The target is a polymer-forming cytoskeletal protein from an Acidobacteriota bacterium, and the sequence used here may be just one domain of it. The site lies near its N-terminus, along an exposed strand and the neighbouring loops.

Target sequence: METTAAIGPSILIKGTLIANEPLTIAGRVDGTVEIKGHALTLAAGGRLTARVTAETIIIDGQVNGSLTADVRIVVRATATIEGDLLAPAISVAEGATLNGKIETMAERASLFPVAVFDAASSAA

Starting binder, an 86-residue miniprotein: SNPSLSLKLPLDLDVLKKALMAGNIFGEEGYKIEVDVDDGTVEFSNIKSEEEAERVREKFEEIMKEGEEIKSDEEMMALIKKVMSQ

Folding the sequences together gives this model.
Amino acid sequence: METTAAIGPSILIKGTLIANEPLTIAGRVDGTVEIKGHALTLAAGGRLTARVTAETIIIDGQVNGSLTADVRIVVRATATIEGDLLAPAISVAEGATLNGKIETMAERASLFPVAVFDAASSAA
Amino acid sequence: SNPSLSLKLPLDLDVLKKALMAGNIFGEEGYKIEVDVDDGTVEFSNIKSEEEAERVREKFEEIMKEGEEIKSDEEMMALIKKVMSQ
């Protein structure tokens, strides 16, 4: 018996969803999703029409919109994604459908909040 | 002509989580649930009659009132299933 799916298949959420805990979506969300410091998982059958931000984003379902992850995006074999992905690391399983821009973040050599001029990890 | 039930809730994170847990169980009974987080509304649809809508209202309100003090997900789910089986 699992109680971890926070948004079940018969639920549609509209608006701006902000959470501070891991969230699994098996239903539909239309709008914006922000998961502060935790993972978002979109189960198979789930649908996101949204701008999504989270620490880690794991997709088994359908997405129309944008995904931005602080750590990584994992696209599994059942996923269908229309839109843009941005994360330091992105993995895509065989079988997934992706249409859109896929960008990885440039690795930051240092984190100086005042000013950053970075020669990068290479001298070239 | 489909009756629907719309409820206003203060949708902070705790209330929203509990409403979604209840919504999952109502969904298993065949209802559709729409949550507008910006307006703080929960709408139930796929309801066959106004009498059914009133029963849904009474059950959902009982769940949210009695669930207010519950902190564990297991206890909250048990409450939801108990009310739904009445």

Every structure here is computed, and every statement about binding is inferred from those models rather than measured.

At the start, the binder's second strand pairs with the target's strand: binder I33, V35 and V37 make backbone hydrogen bonds along target S10, L12 and K14. Binder E34 forms a salt bridge with target K14, and binder D38 hydrogen-bonds to the backbone of target T16. From the binder's first helix, L20 rests on target A6, I11 and I13, N24 hydrogen-bonds to the backbone of target G8, and K17 forms a salt bridge with target E21. Each trial changes one binder residue and is compared with the working design, the best so far.

The first trial makes G27→S in the first helix, and predicted affinity is much lower. The glycine only grazes target S10, and with serine the complex can no longer be modelled with confidence. The position may lack room for a side chain, or may need a backbone shape that suits glycine.

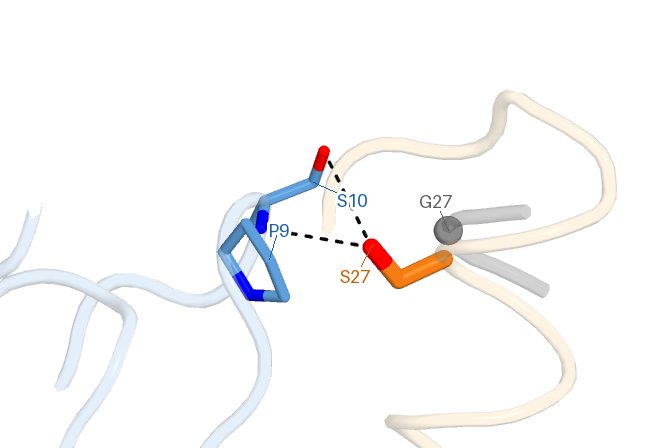
G27→S beside target P9 and S10, with the old side chain in gray, the new one in orange and target residues in blue. The close-ups each come from a single predicted structure, whose polar contacts are dashed; the text goes by what most predictions agree on, which may be fewer bonds.

With L20→Y, in the same helix, predicted affinity decreases sharply. Leucine sits against the nonpolar side chains of target A6, I11 and I13, whereas the tyrosine variant has no reliable bound arrangement. A rigid ring with a polar tip is probably too much for this greasy patch. Leucine stays for the next trial.

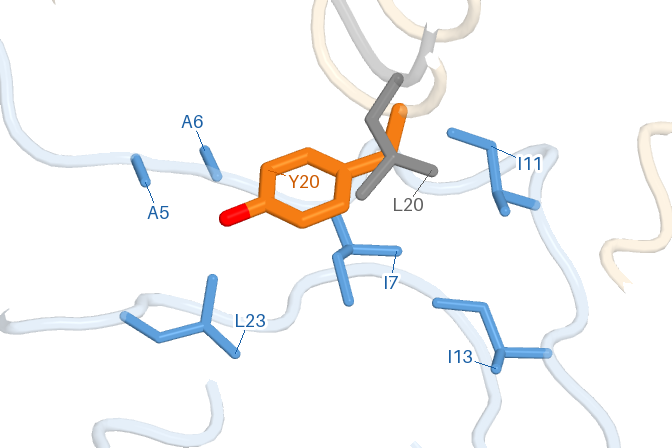
L20→Y among target A5, A6, I7, I11, I13 and L23.

S85→A, at the end of the third helix, gives higher predicted affinity and joins the working design. Neither residue makes lasting contact with the target, so the interface does not explain the gain. Alanine favors helices more than serine does and may steady the binder itself.

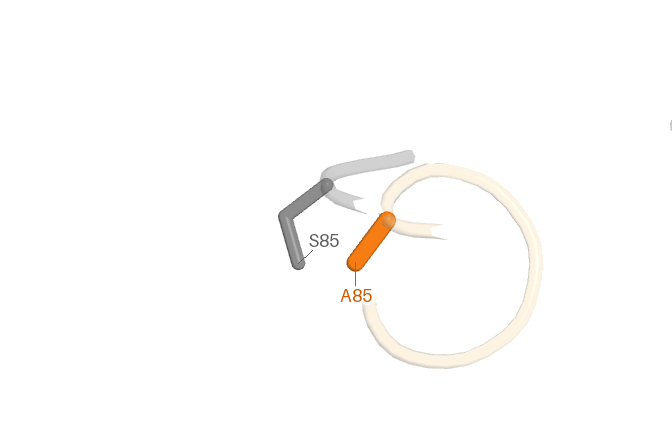
S85→A, with no target residue close enough to draw.

Next comes E29→K in the first helix, for which predicted affinity is lower. Here too, both side chains stay clear of the target. Reversing the charge could disturb the binder's own electrostatics, but the contacts give no answer, and glutamate is retained.

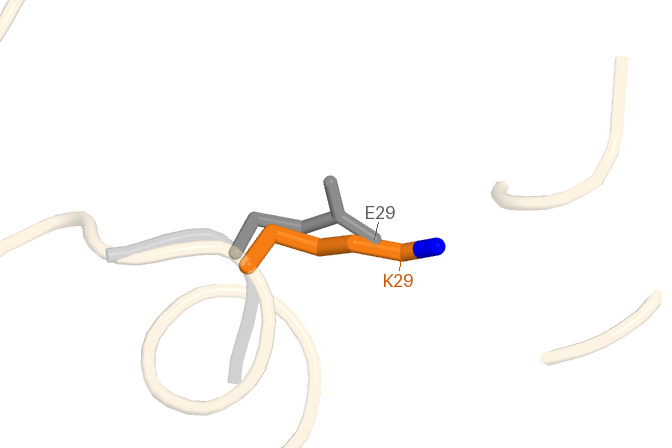
E29→K, with no target residue near enough to show.

Predicted affinity increases with L20→I, and the change is carried forward. In the working design, leucine lies against target I11 and I13; isoleucine keeps I13 and meets I7 in place of I11. The two residues are equal in size and both nonpolar, so the gain likely comes from shape. Branching closer to the backbone seems to suit a patch that does not accommodate tyrosine.

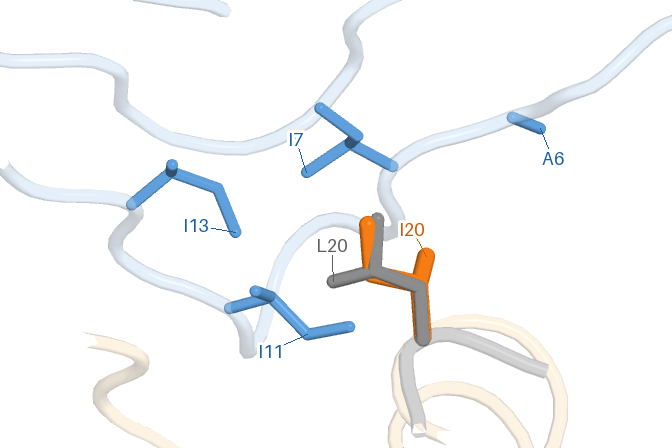
L20→I with target A6, I7, I11 and I13.

The trial of L13→P, early in the first helix, yields higher predicted affinity, so proline enters the working design. Leucine only brushes target I18 and N20, and proline has no consistent contact at all. No new interaction accounts for the result. Proline is often comfortable in a helix's first turn and may help fix its start.

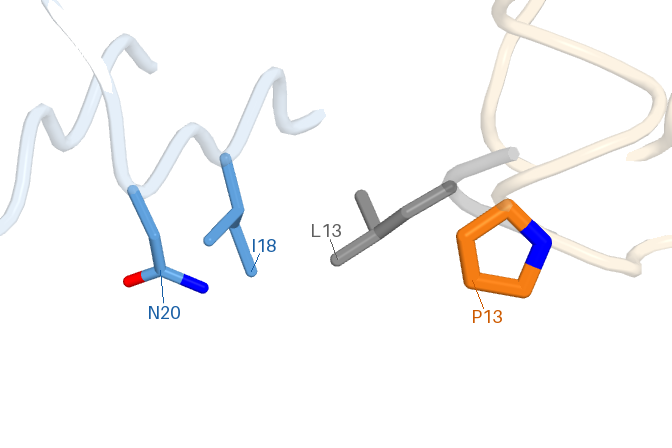
L13→P near target I18 and N20.

D73→S, in the third helix, leaves predicted affinity about the same. Aspartate sits close to the like-charged target E21, while serine makes no regular contact with the target. Removing that apparent repulsion brings no clear benefit, which suggests it costs little. The working design keeps D73.

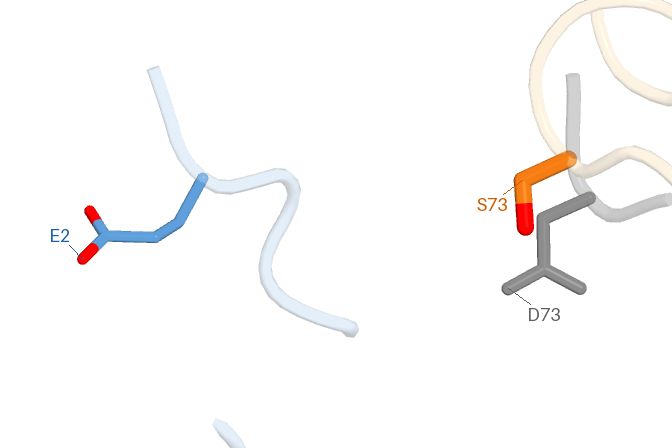
D73→S with target E2.

For D38→H, in the loop after the second strand, predicted affinity is far lower. Aspartate nestles against target G15 and hydrogen-bonds to the backbone of T16. Histidine does neither and merely skims target K14, and binder V37 also loses its packing on target I13. A short carboxylate accepts hydrogen bonds from backbone amides well, and the bulkier ring apparently cannot take its place.

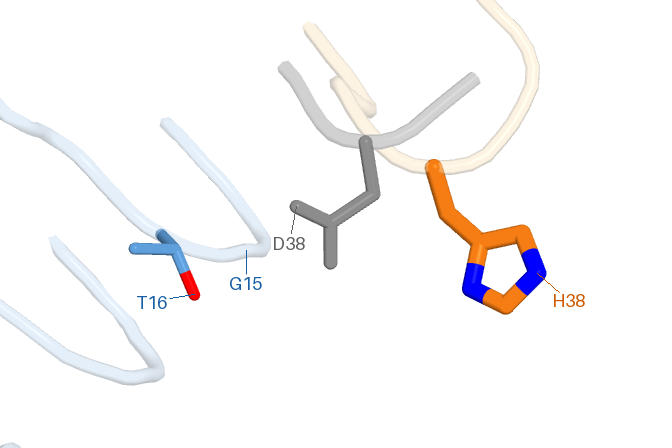
D38→H beside target G15 and T16.

D38→S puts a smaller residue at the same position, and predicted affinity again decreases steeply. Serine also gives up target G15 and T16 for a glancing touch on K14. Bulk alone therefore cannot explain both results. The position more likely needs aspartate's particular reach and hydrogen-bonding geometry, and D38 remains.

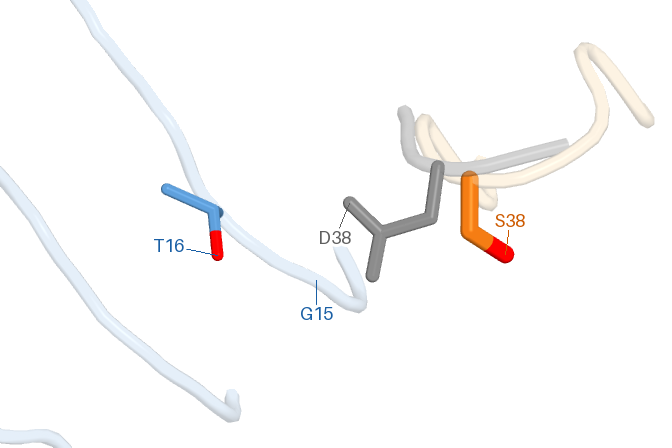
D38→S beside target G15 and T16.

One residue earlier in the loop, V37→Y results in lower predicted affinity. Valine fits against target I13, G15 and T16. Tyrosine keeps I13 and the backbone hydrogen bond with target K14, but trades G15 and T16 for L17, while binder I20 picks up target I11. The new contacts seem not to repay the loss of a compact fit at the end of the paired strands, so valine is kept.

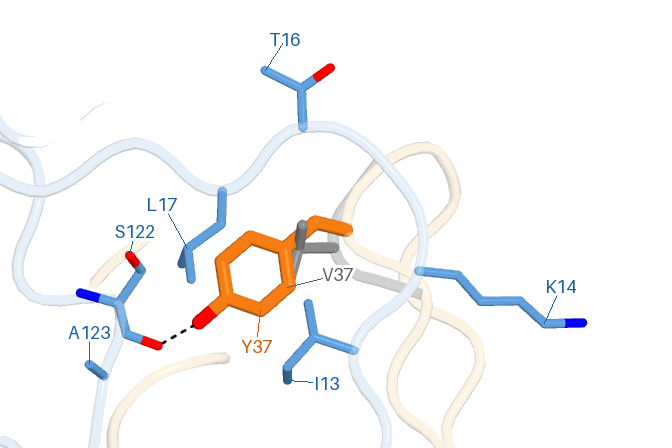
V37→Y with target I13, K14, T16, L17, S122 and A123, the old binder laid onto the new pose.

Predicted affinity is much lower after D36→E in the second strand. Aspartate makes only marginal contact with target K14, yet the glutamate variant cannot be placed on the target with confidence. The charge is unchanged, so side-chain length or local backbone geometry may matter. The contacts do not explain so large an effect.

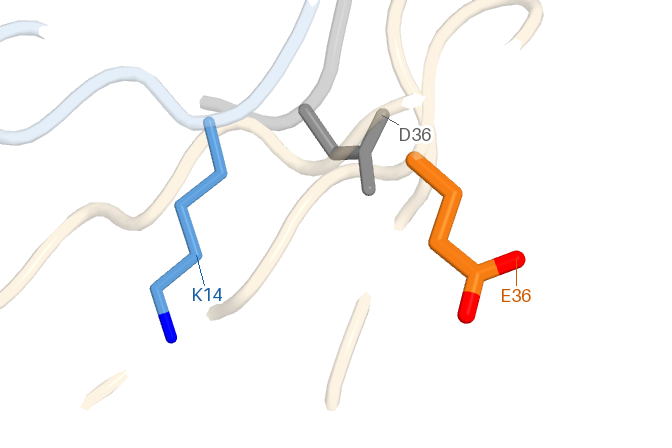
D36→E next to target K14.

E34→P, in the same strand, brings a large decrease in predicted affinity. Glutamate lies across target L12 and K14 and forms a salt bridge with the latter; with proline, no dependable complex emerges. Proline removes the charge, but it also lacks a backbone amide hydrogen and restricts the chain. That probably distorts the strand between binder I33 and V35, which both pair with the target.

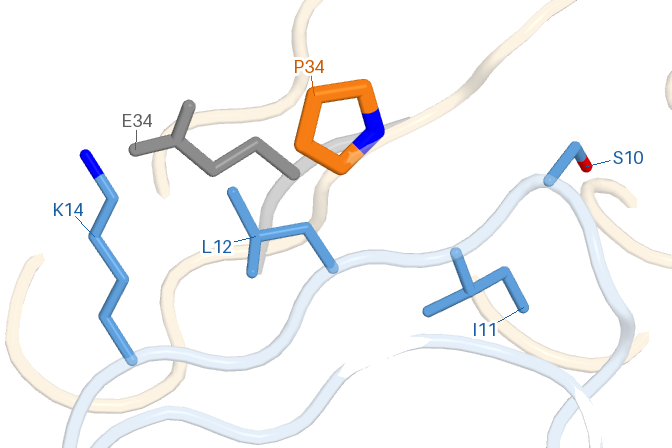
E34→P with target S10, I11, L12 and K14.

With I20→L, which restores the original helix residue, predicted affinity is lower. The packing shifts from target I7 and I13 back to I11 and I13. The preference for isoleucine thus holds with P13 present, supporting the idea that it fits this patch better, and I20 stays.

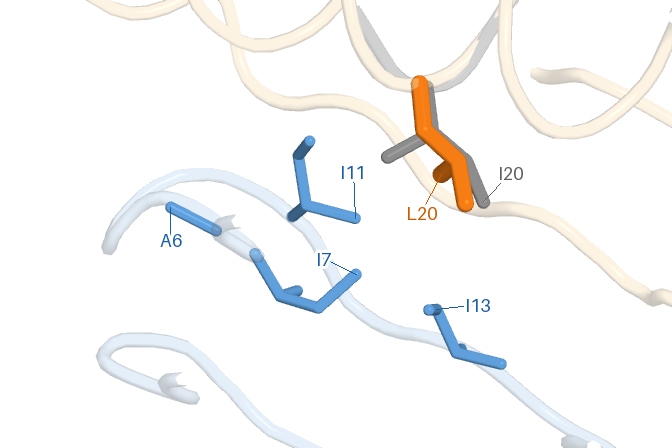
I20→L with target A6, I7, I11 and I13.

Back in the loop, predicted affinity decreases with D38→T, though less than with histidine or serine. Threonine stays faintly in touch with target K14 and G15, but the hydrogen bond to target T16 is gone, as is the packing of binder V37 on target I13. The loss of that hydrogen bond and of close packing on G15 is common to all the substitutes, making it the likeliest reason aspartate is favored.

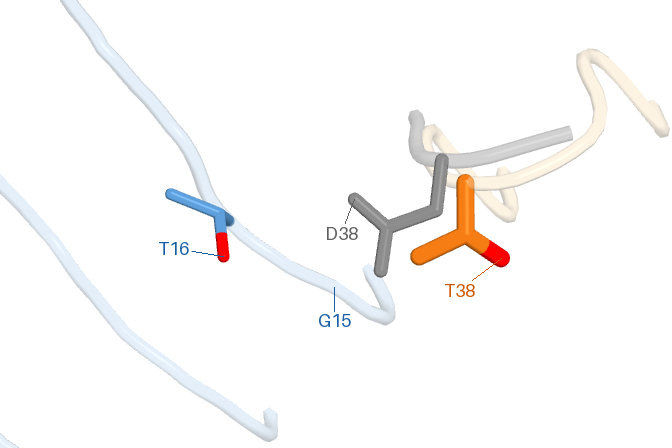
D38→T beside target G15 and T16.

G23→K, in the first helix, makes predicted affinity far lower. Glycine just reaches target I11, and the lysine variant has no convincing docked position. Light contact from a glycine can mean that the helix passes very close to the target, leaving no space for a long, charged side chain.

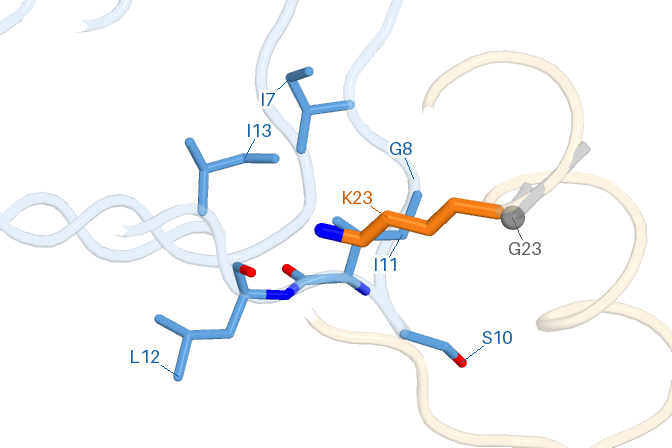
G23→K with target I7, G8 and S10 through I13, the variant laid onto the earlier design's pose.

After E34→F, predicted affinity is essentially unchanged, and the working design keeps glutamate. Phenylalanine still covers target L12 and K14 but cannot form the salt bridge. Either that bridge contributes little or the ring's nonpolar contact makes up for it. This suggests that proline's cost here comes from the backbone more than from the lost charge.

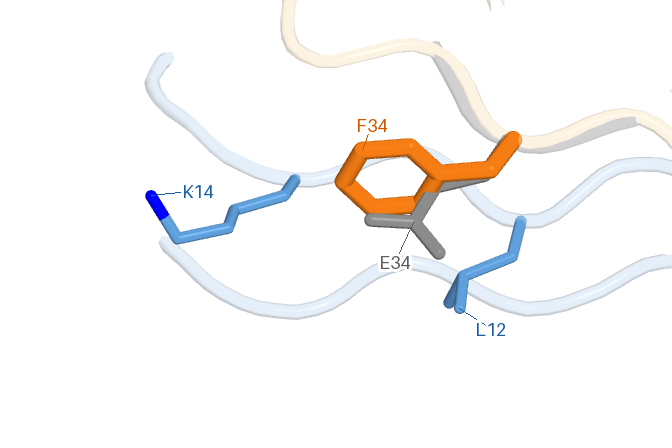
E34→F with target L12 and K14.

When E74→P is made in the third helix, predicted affinity decreases greatly. Glutamate rests against target M1, and proline loses that contact. Elsewhere, binder D36 settles onto target K14 and binder D73 is no longer close to target E21. These shifts hint that proline alters the helix or its placement, so the lost M1 contact may be only part of the cause.

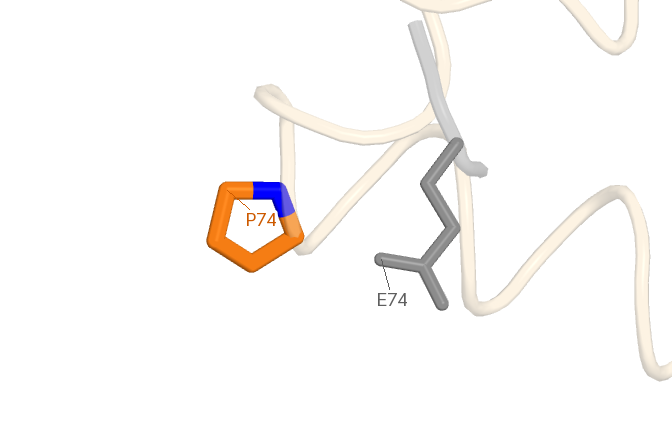
E74→P, the old binder laid onto the new pose, with no target residue close enough to draw.

The best design overall carries L13→P, L20→I and S85→A. Its predicted affinity is much higher than that of the starting binder, and its interface is modelled with confidence.

Final binder: SNPSLSLKLPLDPDVLKKAIMAGNIFGEEGYKIEVDVDDGTVEFSNIKSEEEAERVREKFEEIMKEGEEIKSDEEMMALIKKVMAQ

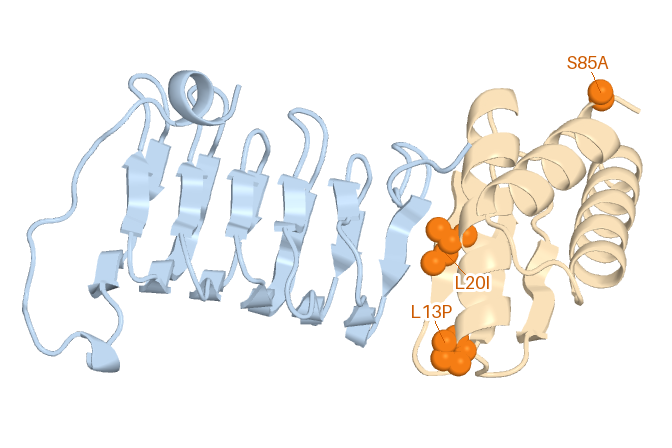
The whole final complex, with the target in pale blue, the binder in pale orange and side chains that differ from the start as orange spheres.

For this target, the predictions favor an undistorted binder strand whose I33, V35 and V37 pair with the backbone of target S10, L12 and K14. Binder position 34 accepts glutamate or phenylalanine over target L12 and K14, but not proline. Beyond it, the models prefer aspartate to glutamate at 36, compact valine to tyrosine at 37, and aspartate at 38 to reach the backbone of target T16.

On the first helix, they favor isoleucine at 20 against target I7 and I13, with glycine kept at 23 and 27. Binder K17 and N24 supply polar contacts to target E21 and the backbone of target A6 and G8, though neither is varied here. Without lasting target contact, P13 and A85 are still predicted to help, and relieving the like charge at binder 73 makes little difference. The changes to avoid, by these predictions, include a bulky ring at 20, lysine at 29, proline at 74, and histidine, serine or threonine in place of D38.